# Antibody Fv design against a Chloroflexia glutaredoxin

The target is a glutaredoxin family protein from Chloroflexia bacterium.

Target sequence: MPNMQSKPILYTQADCAESAKVRSWLTDHGIDFTERDASADVEAAQTLAATGTFATPLLVTEKTKVLGFRPEALEVALQLSG

Starting Fv, numbered sequentially along each chain: VH: QVQLVESGGGVVQPGRSLRLSCAASGFTFSKSSMHWVRQAPGKGLEWVAIIAYDGSKKYYADSVKGRFTISRDNSKNTLHLQMNSLRAEDTAIYYCARFGYDEELGEILSAMDVWGQGTTVTVSS VL: QSVLTQPPSVSEAPRQRVTISCSGSSSNIGRNDVNWYQQFPGKAPKLLIYYDDERASGVSDRFSGSKSGTSASLAISGLQSEDEAYYYCAAWDLSLDGRVFGGGTKLTVL

In silico complex, binder last:
Amino acid sequence: MPNMQSKPILYTQADCAESAKVRSWLTDHGIDFTERDASADVEAAQTLAATGTFATPLLVTEKTKVLGFRPEALEVALQLSG
Amino acid sequence: QVQLVESGGGVVQPGRSLRLSCAASGFTFSKSSMHWVRQAPGKGLEWVAIIAYDGSKKYYADSVKGRFTISRDNSKNTLHLQMNSLRAEDTAIYYCARFGYDEELGEILSAMDVWGQGTTVTVSS
Amino acid sequence: QSVLTQPPSVSEAPRQRVTISCSGSSSNIGRNDVNWYQQFPGKAPKLLIYYDDERASGVSDRFSGSKSGTSASLAISGLQSEDEAYYYCAAWDLSLDGRVFGGGTKLTVL
Repeated sequence: MPNMQSKPILYTQADCAESAKVRSWLTDHGIDFTERDASADVEAAQTLAATGTFATPLLVTEKTKVLGFRPEALEVALQLSG
Repeated sequence: QVQLVESGGGVVQPGRSLRLSCAASGFTFSKSSMHWVRQAPGKGLEWVAIIAYDGSKKYYADSVKGRFTISRDNSKNTLHLQMNSLRAEDTAIYYCARFGYDEELGEILSAMDVWGQGTTVTVSS
Repeated sequence: QSVLTQPPSVSEAPRQRVTISCSGSSSNIGRNDVNWYQQFPGKAPKLLIYYDDERASGVSDRFSGSKSGTSASLAISGLQSEDEAYYYCAAWDLSLDGRVFGGGTKLTVL
């Protein structure tokens, strides 16, 4: 049966060191995610503006939005057991 | 306590300019995006502009584009709205508001959780 | 003209339940979070609901939000005279590159 859960989306910007940290962290934890570059993608920039933060990295799941490189918050948002 | 206080409203003739200010206290101003929202007498709320936490991005309602400029000074915890070429339809109470951010949880509310009391702008001949 | 459509007024008896609708499109409510605000005469707006259905701090559980497709609703149960106010929905609109508010709904408790 198809998996109805949405993939998390990571919003990043060019030359953002914290975006690189979250990307590496997600990859190291085997998380399947979609990356959207707000520096190059107008729709990604608009969506980031809609969140009101304008800051990256922003990880978006169905129920929460986590700003910055915050491993404990990322674990909770992604429902990891630790 | 979190507080926003607007100032700079007044009565002006069409075509003139005003500059509104919003003083912020009780929170980390430099981490919050800020908004201006206005309300004409007897009418509903109309969003005017938003500025990113660091001032790098700005968006405006079509009704004010090219005439109004939003800005911020994070060293003084102030938000501004420069209003040029004022028209009668700009007559309103102008509120500043912040987008909520929970620093402890790293969570964005994506909503205006704190508003100022407003400052009144009247544009009439 | 409001991009988000709300009824201009609703009324209901004390202790009853009322809903306030907010109709939008795929460029706003269909893709973005809905907020709800309460405004008493002469006062600044107050946040009630964010993320479609999350209550802001200090908001009674008599208030609830919901969203289906491109429409949203605010429900108020156990109506009290203190609930008489204007209620506004809001969302970001991707076509306008900005926030949009509904026209506001005046709630009267009869």

All structures here are computed models of the complex, and every binding outcome is a prediction, not a measurement.

## The heavy-chain loops and CDR-L1

VH Y101R+G106E, both in CDR-H3, ranks lower than the starting design, which remains the parent sequence. The pair puts opposite charges in place of an aromatic ring and a flexible glycine. Neither Fv has a reliably modeled pose, so contacts cannot explain the difference.

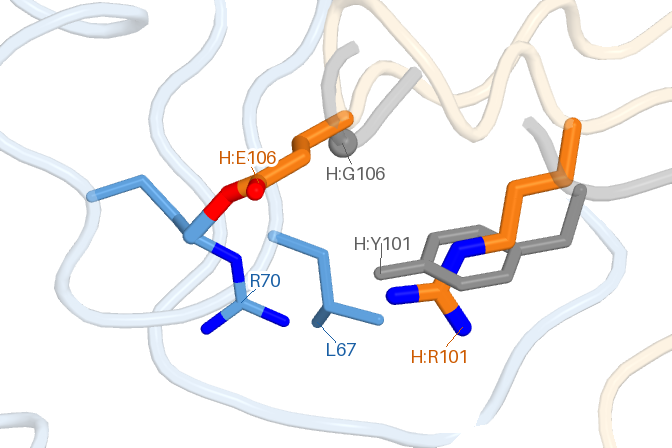
VH Y101R+G106E near target L67 and R70, with old side chains in gray, new ones in orange and target residues in blue. The close-ups each come from a single predicted structure, whose polar contacts are dashed; the description keeps to bonds found in a majority of the models.

With VH S33Y+S110Q, predicted affinity falls. Small serines in CDR-H1 and CDR-H3 both become bulkier, but the pose stays uncertain and their effects cannot be separated.

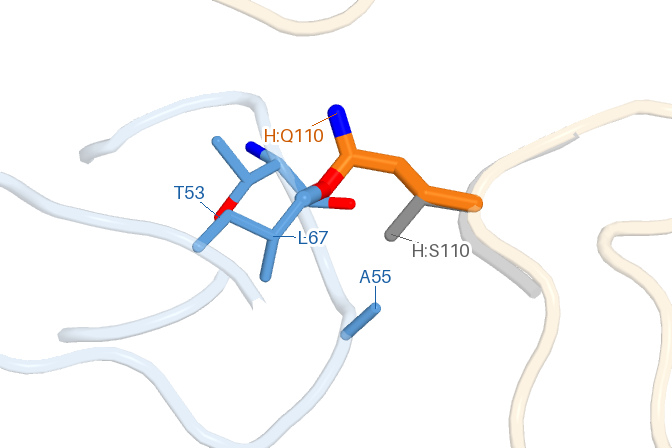
VH S110Q near target T53, A55 and L67, with the old binder laid onto the new pose.

VH Y59G is a predicted loss. It strips an aromatic side chain from CDR-H2 and frees the backbone. Either could be costly, though there is no dependable pose to check.

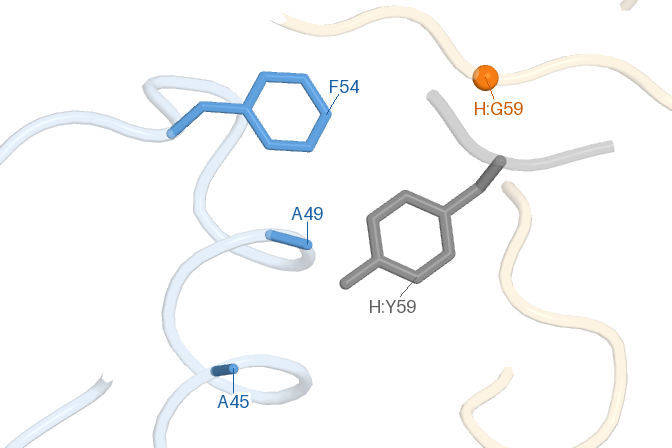
VH Y59G near target A45, A49 and F54.

Computed binding goes down with VH E104M + VL D33G. The variant removes acidic side chains from CDR-H3 and CDR-L1, and its placement is too uncertain to show which change matters.

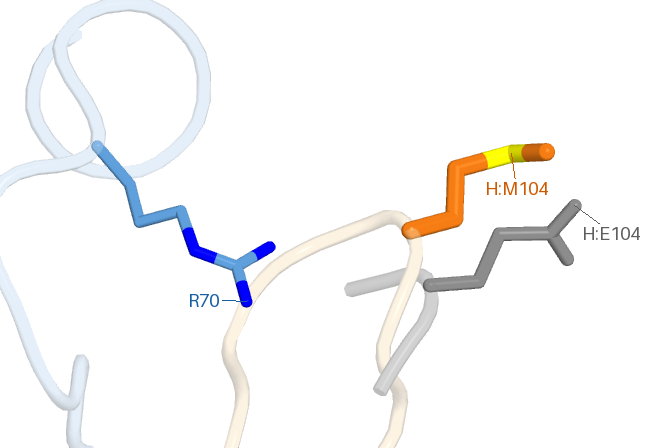
VH E104M near target R70.

VH Y53W ranks about level with the parent sequence and is not kept. A larger aromatic ring at this CDR-H2 position leaves the pose unresolved.

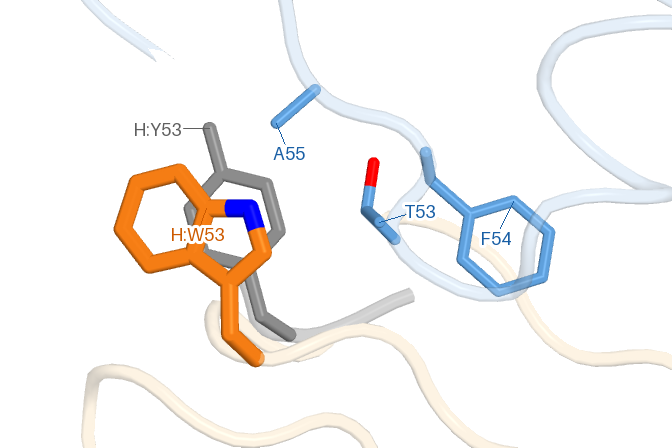
VH Y53W near target T53, F54 and A55.

VH S32Y ranks higher and becomes the parent sequence. The Fv now has a credible pose, yet the new CDR-H1 tyrosine makes no consistent contact with the target. Its effect may be indirect, perhaps through the shape of the neighboring loops.

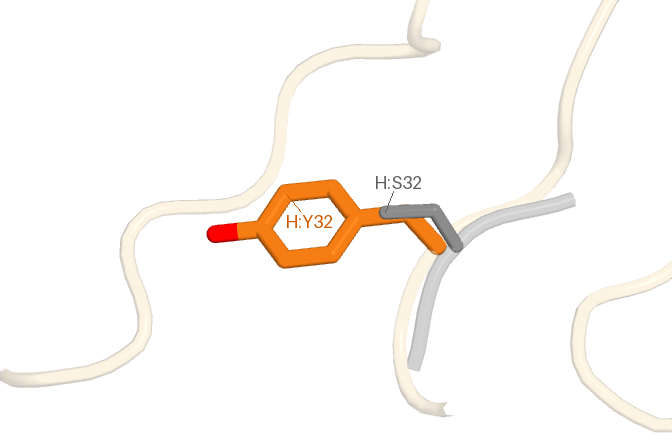
VH S32Y, with no target residue close enough to be drawn.

## The target's helices and the K65–L67 strand

VH L105Y + VL R31W leaves predicted affinity about unchanged and is set aside. At VH 105, tyrosine only grazes target R70 and A73, as leucine did. VL 31 trades a salt bridge with target E43 for tryptophan packing against target T47 and A50. VL L94 and D97 pick up contacts with target Q46, while VH S110 loses its hydrogen bond to the target T51 backbone. These gains and losses may cancel.

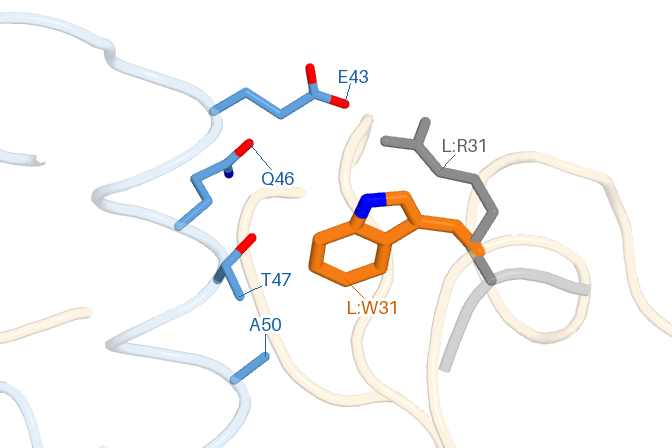
VL R31W near target E43, Q46, T47 and A50.

Predicted affinity falls with VH G106Y. In the parent sequence, this CDR-H3 glycine forms a main-chain hydrogen bond with the backbone of target L67, on a strand. With tyrosine, the model no longer settles on a pose. Pairing so closely with the strand probably needs glycine's small size or backbone freedom.

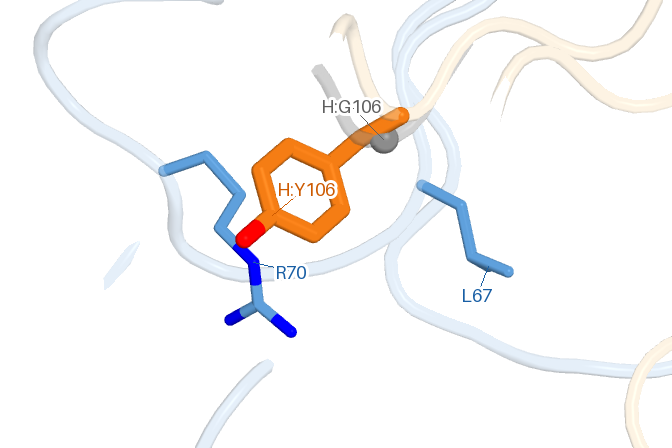
VH G106Y near target L67 and R70.

VH Y53L+S110F also ranks lower. Beforehand, VH Y53 lies against target F54 and A55, and VH S110 nestles against target T51 and hydrogen-bonds to its backbone. The variant has no reliable pose. Phenylalanine is much larger than serine and lacks its hydroxyl, but the leucine could also contribute.

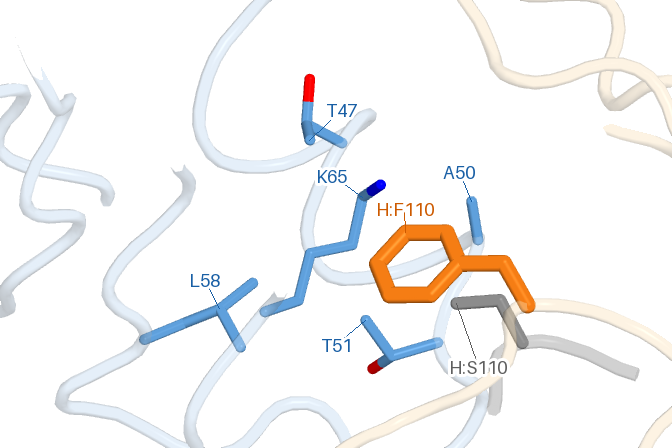
VH S110F near target T47, A50, T51, L58 and K65.

VH I108V brings a large predicted gain and is carried forward. Isoleucine rests on target T53 and L67, whereas valine rests on target T53 and K65. Both pair their backbone with that of target K65. VH S110 also gains a hydrogen bond to target K65, and VL L94 meets target Q46. Valine keeps the nonpolar, β-branched shape that suits strand pairing, and being one carbon smaller may let CDR-H3 seat better.

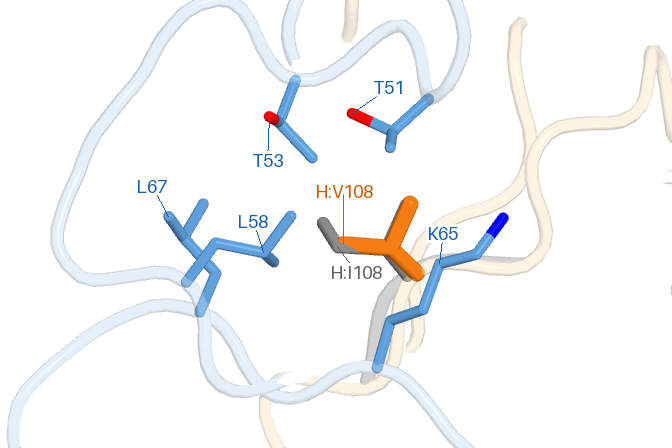
VH I108V near target T51, T53, L58, K65 and L67.

VL L94I makes no appreciable difference to computed binding, so leucine stays. Leucine at this CDR-L3 position leans on Q46 in a target helix, while isoleucine has no lasting contact. That packing appears to be worth little.

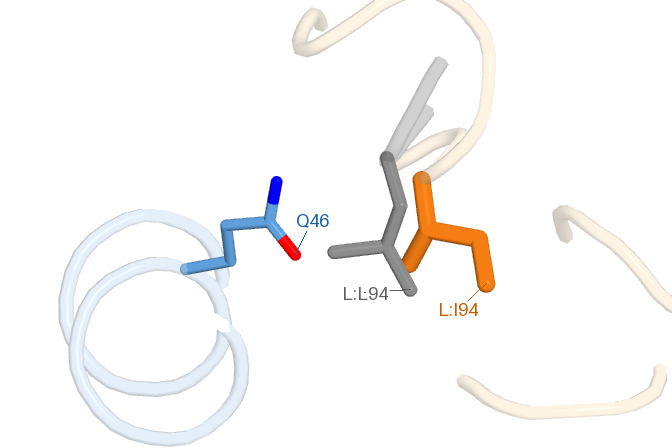
VL L94I near target Q46.

## CDR-H3 around target R70 and A73, and CDR-L3

VH G106E causes a large predicted loss. The backbone hydrogen bond to target L67 disappears, and glutamate only brushes target R70, with no salt bridge despite the opposite charges. VH Y101 also comes off target L67, and the backbones of VH E103 and E104 lose their hydrogen bonds to target R70. As with tyrosine, adding a side chain here seems to dislodge the loop.

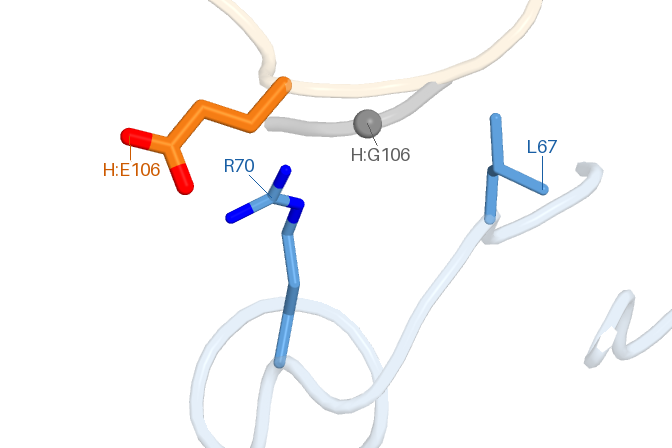
VH G106E near target L67 and R70.

Computed binding goes up with VH L105M, which joins the parent sequence. Leucine makes only glancing contact with target V66, R70 and A73, whereas methionine packs against A73 on a target helix. A flexible, unbranched chain may reach this small nonpolar surface more easily than leucine or the earlier tyrosine. Elsewhere, VH Y53 gains packing on target F54, and VL L94 leaves target Q46.

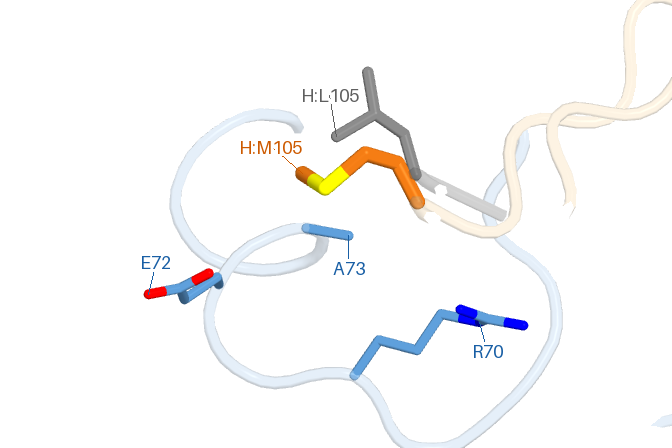
VH L105M near target R70, E72 and A73.

VL L94D ranks about the same and is not adopted. Leucine now only skims target A50, and aspartate finds no steady partner, although VL R99 gains a hydrogen bond to the target A50 backbone. Tolerance of both isoleucine and aspartate suggests that this position is peripheral.

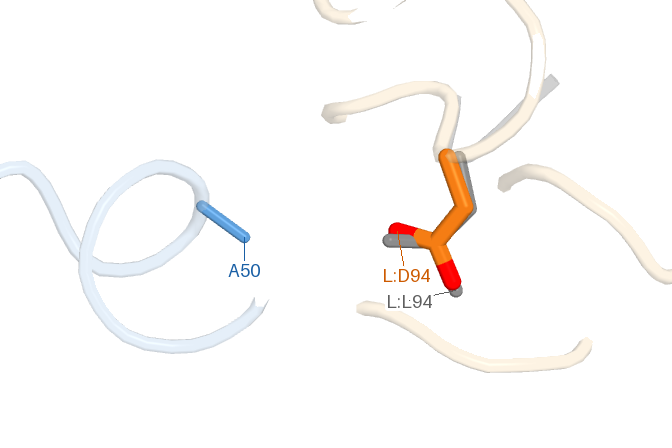
VL L94D near target A50.

## Target T51–F54 and the face around K65

Predicted affinity falls sharply with VH S110N. Serine links two parts of the target, packing against T51 and hydrogen-bonding to both the T51 backbone and K65. With asparagine, no dependable pose remains. An amide can also form hydrogen bonds, so size or geometry is the likelier problem, consistent with the losses in the variants carrying glutamine or phenylalanine here.

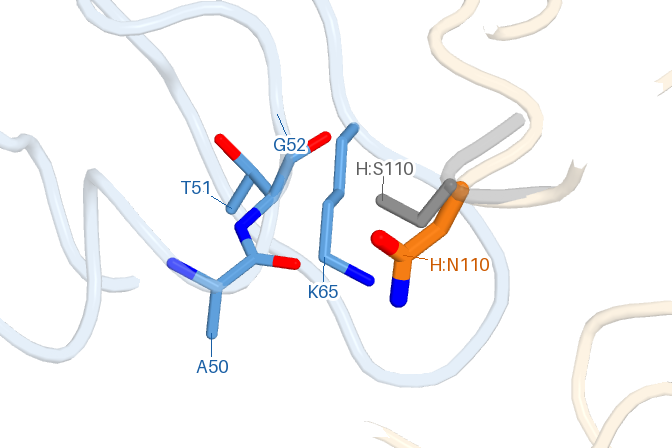
VH S110N near target A50, T51, G52 and K65.

VH Y53T+F99N is a predicted gain, and both mutations enter the parent sequence. VH 53 gives up its packing on target F54 and A55, with threonine making no steady contact. At VH 99, phenylalanine lay against target T51 and G52. Asparagine keeps the G52 contact and hydrogen-bonds to the T51 backbone. New packing forms between VH I50 and target G52, VH V108 and target T51, and VL W92 and target A49. Smaller side chains may let this part of the target sit closer, but neither mutation is tested alone, so the gain belongs to the pair.

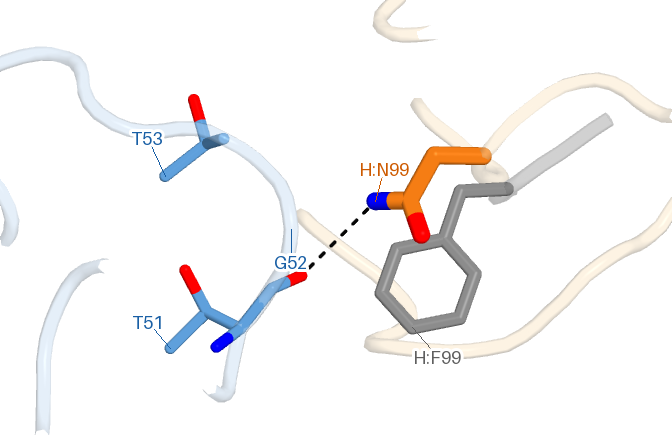
VH F99N near target T51, G52 and T53.

VH V108Q ranks far lower. Valine by now packs among target T51, T53 and L58. Glutamine keeps the T53 contact and the backbone pairing with target K65, but loses the rest. VH I50 and N99 also come away from target G52, and VH Y101 loses its hydrogen bond to target R70. A long polar side chain appears to fit poorly here, which backbone pairing alone cannot offset.

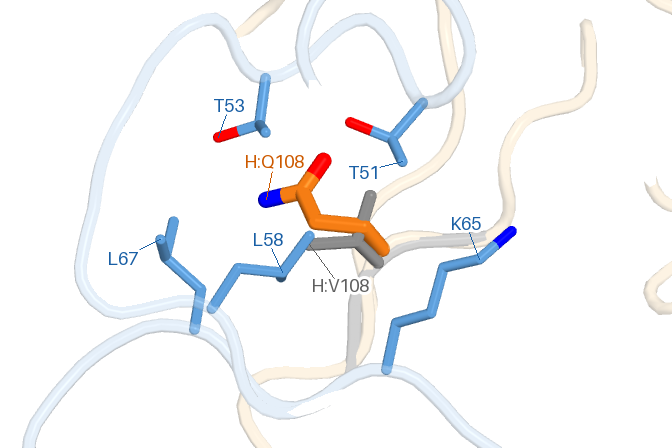
VH V108Q near target T51, T53, L58, K65 and L67.

With VL Y51F, predicted affinity holds about steady, and tyrosine is retained. Both rings at this CDR-L2 position lie across target K63, T64 and K65. Phenylalanine loses the hydrogen bond to the target K65 backbone and adds packing on target E62. The hydroxyl seems dispensable, or the extra packing makes up for it.

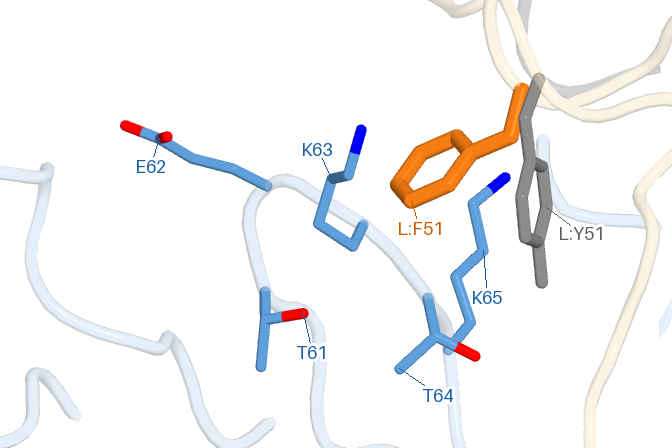
VL Y51F near target T61, E62, K63, T64 and K65.

## The final complex

The best design carries VH S32Y+Y53T+F99N+L105M+I108V with VL unchanged. It ranks far higher than the starting Fv, and its interface is predicted with confidence.

Final Fv: VH: QVQLVESGGGVVQPGRSLRLSCAASGFTFSKYSMHWVRQAPGKGLEWVAIIATDGSKKYYADSVKGRFTISRDNSKNTLHLQMNSLRAEDTAIYYCARNGYDEEMGEVLSAMDVWGQGTTVTVSS VL: QSVLTQPPSVSEAPRQRVTISCSGSSSNIGRNDVNWYQQFPGKAPKLLIYYDDERASGVSDRFSGSKSGTSASLAISGLQSEDEAYYYCAAWDLSLDGRVFGGGTKLTVL

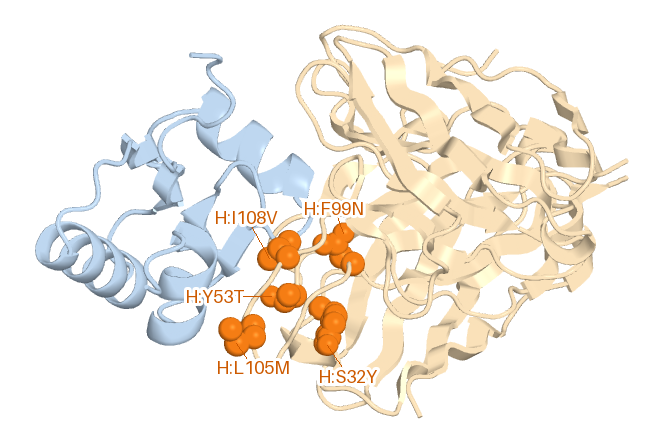
The final complex, with the target in pale blue, the binder in pale orange and side chains that differ from the start as orange spheres.

## What this target wants from a binder

The predictions favor a CDR-H3 that pairs its backbone with the target strand, VH G106 with L67 and VH V108 with K65. They favor glycine at VH 106, a compact nonpolar valine at VH 108 among target T51, T53 and L58, and a small serine at VH 110 bridging target T51 and K65. Methionine is preferred at VH 105, against target E72 and A73. Tyrosine at VH 32 helps without a steady contact, and VH T53 and N99 are supported as a pair, with the asparagine bonding to the target T51 backbone.

Other modeled contacts surround this core, though their individual worth is mostly untested. VH Y101 and the backbones of VH E103 and E104 hold target R70, while VH I50, A52, K57 and Y59 gather around target F54. VL D33 forms a salt bridge with target K65, and VL W92 covers target A49 and A50. Either tyrosine or phenylalanine serves at VL 51, and VL 94 tolerates both substitutions tried.

The predictions argue against bulk or charge at VH 106, a long polar side chain at VH 108, and enlarging VH 110. At these positions, close fit appears to matter more than offering the target another charge or hydrogen-bonding group.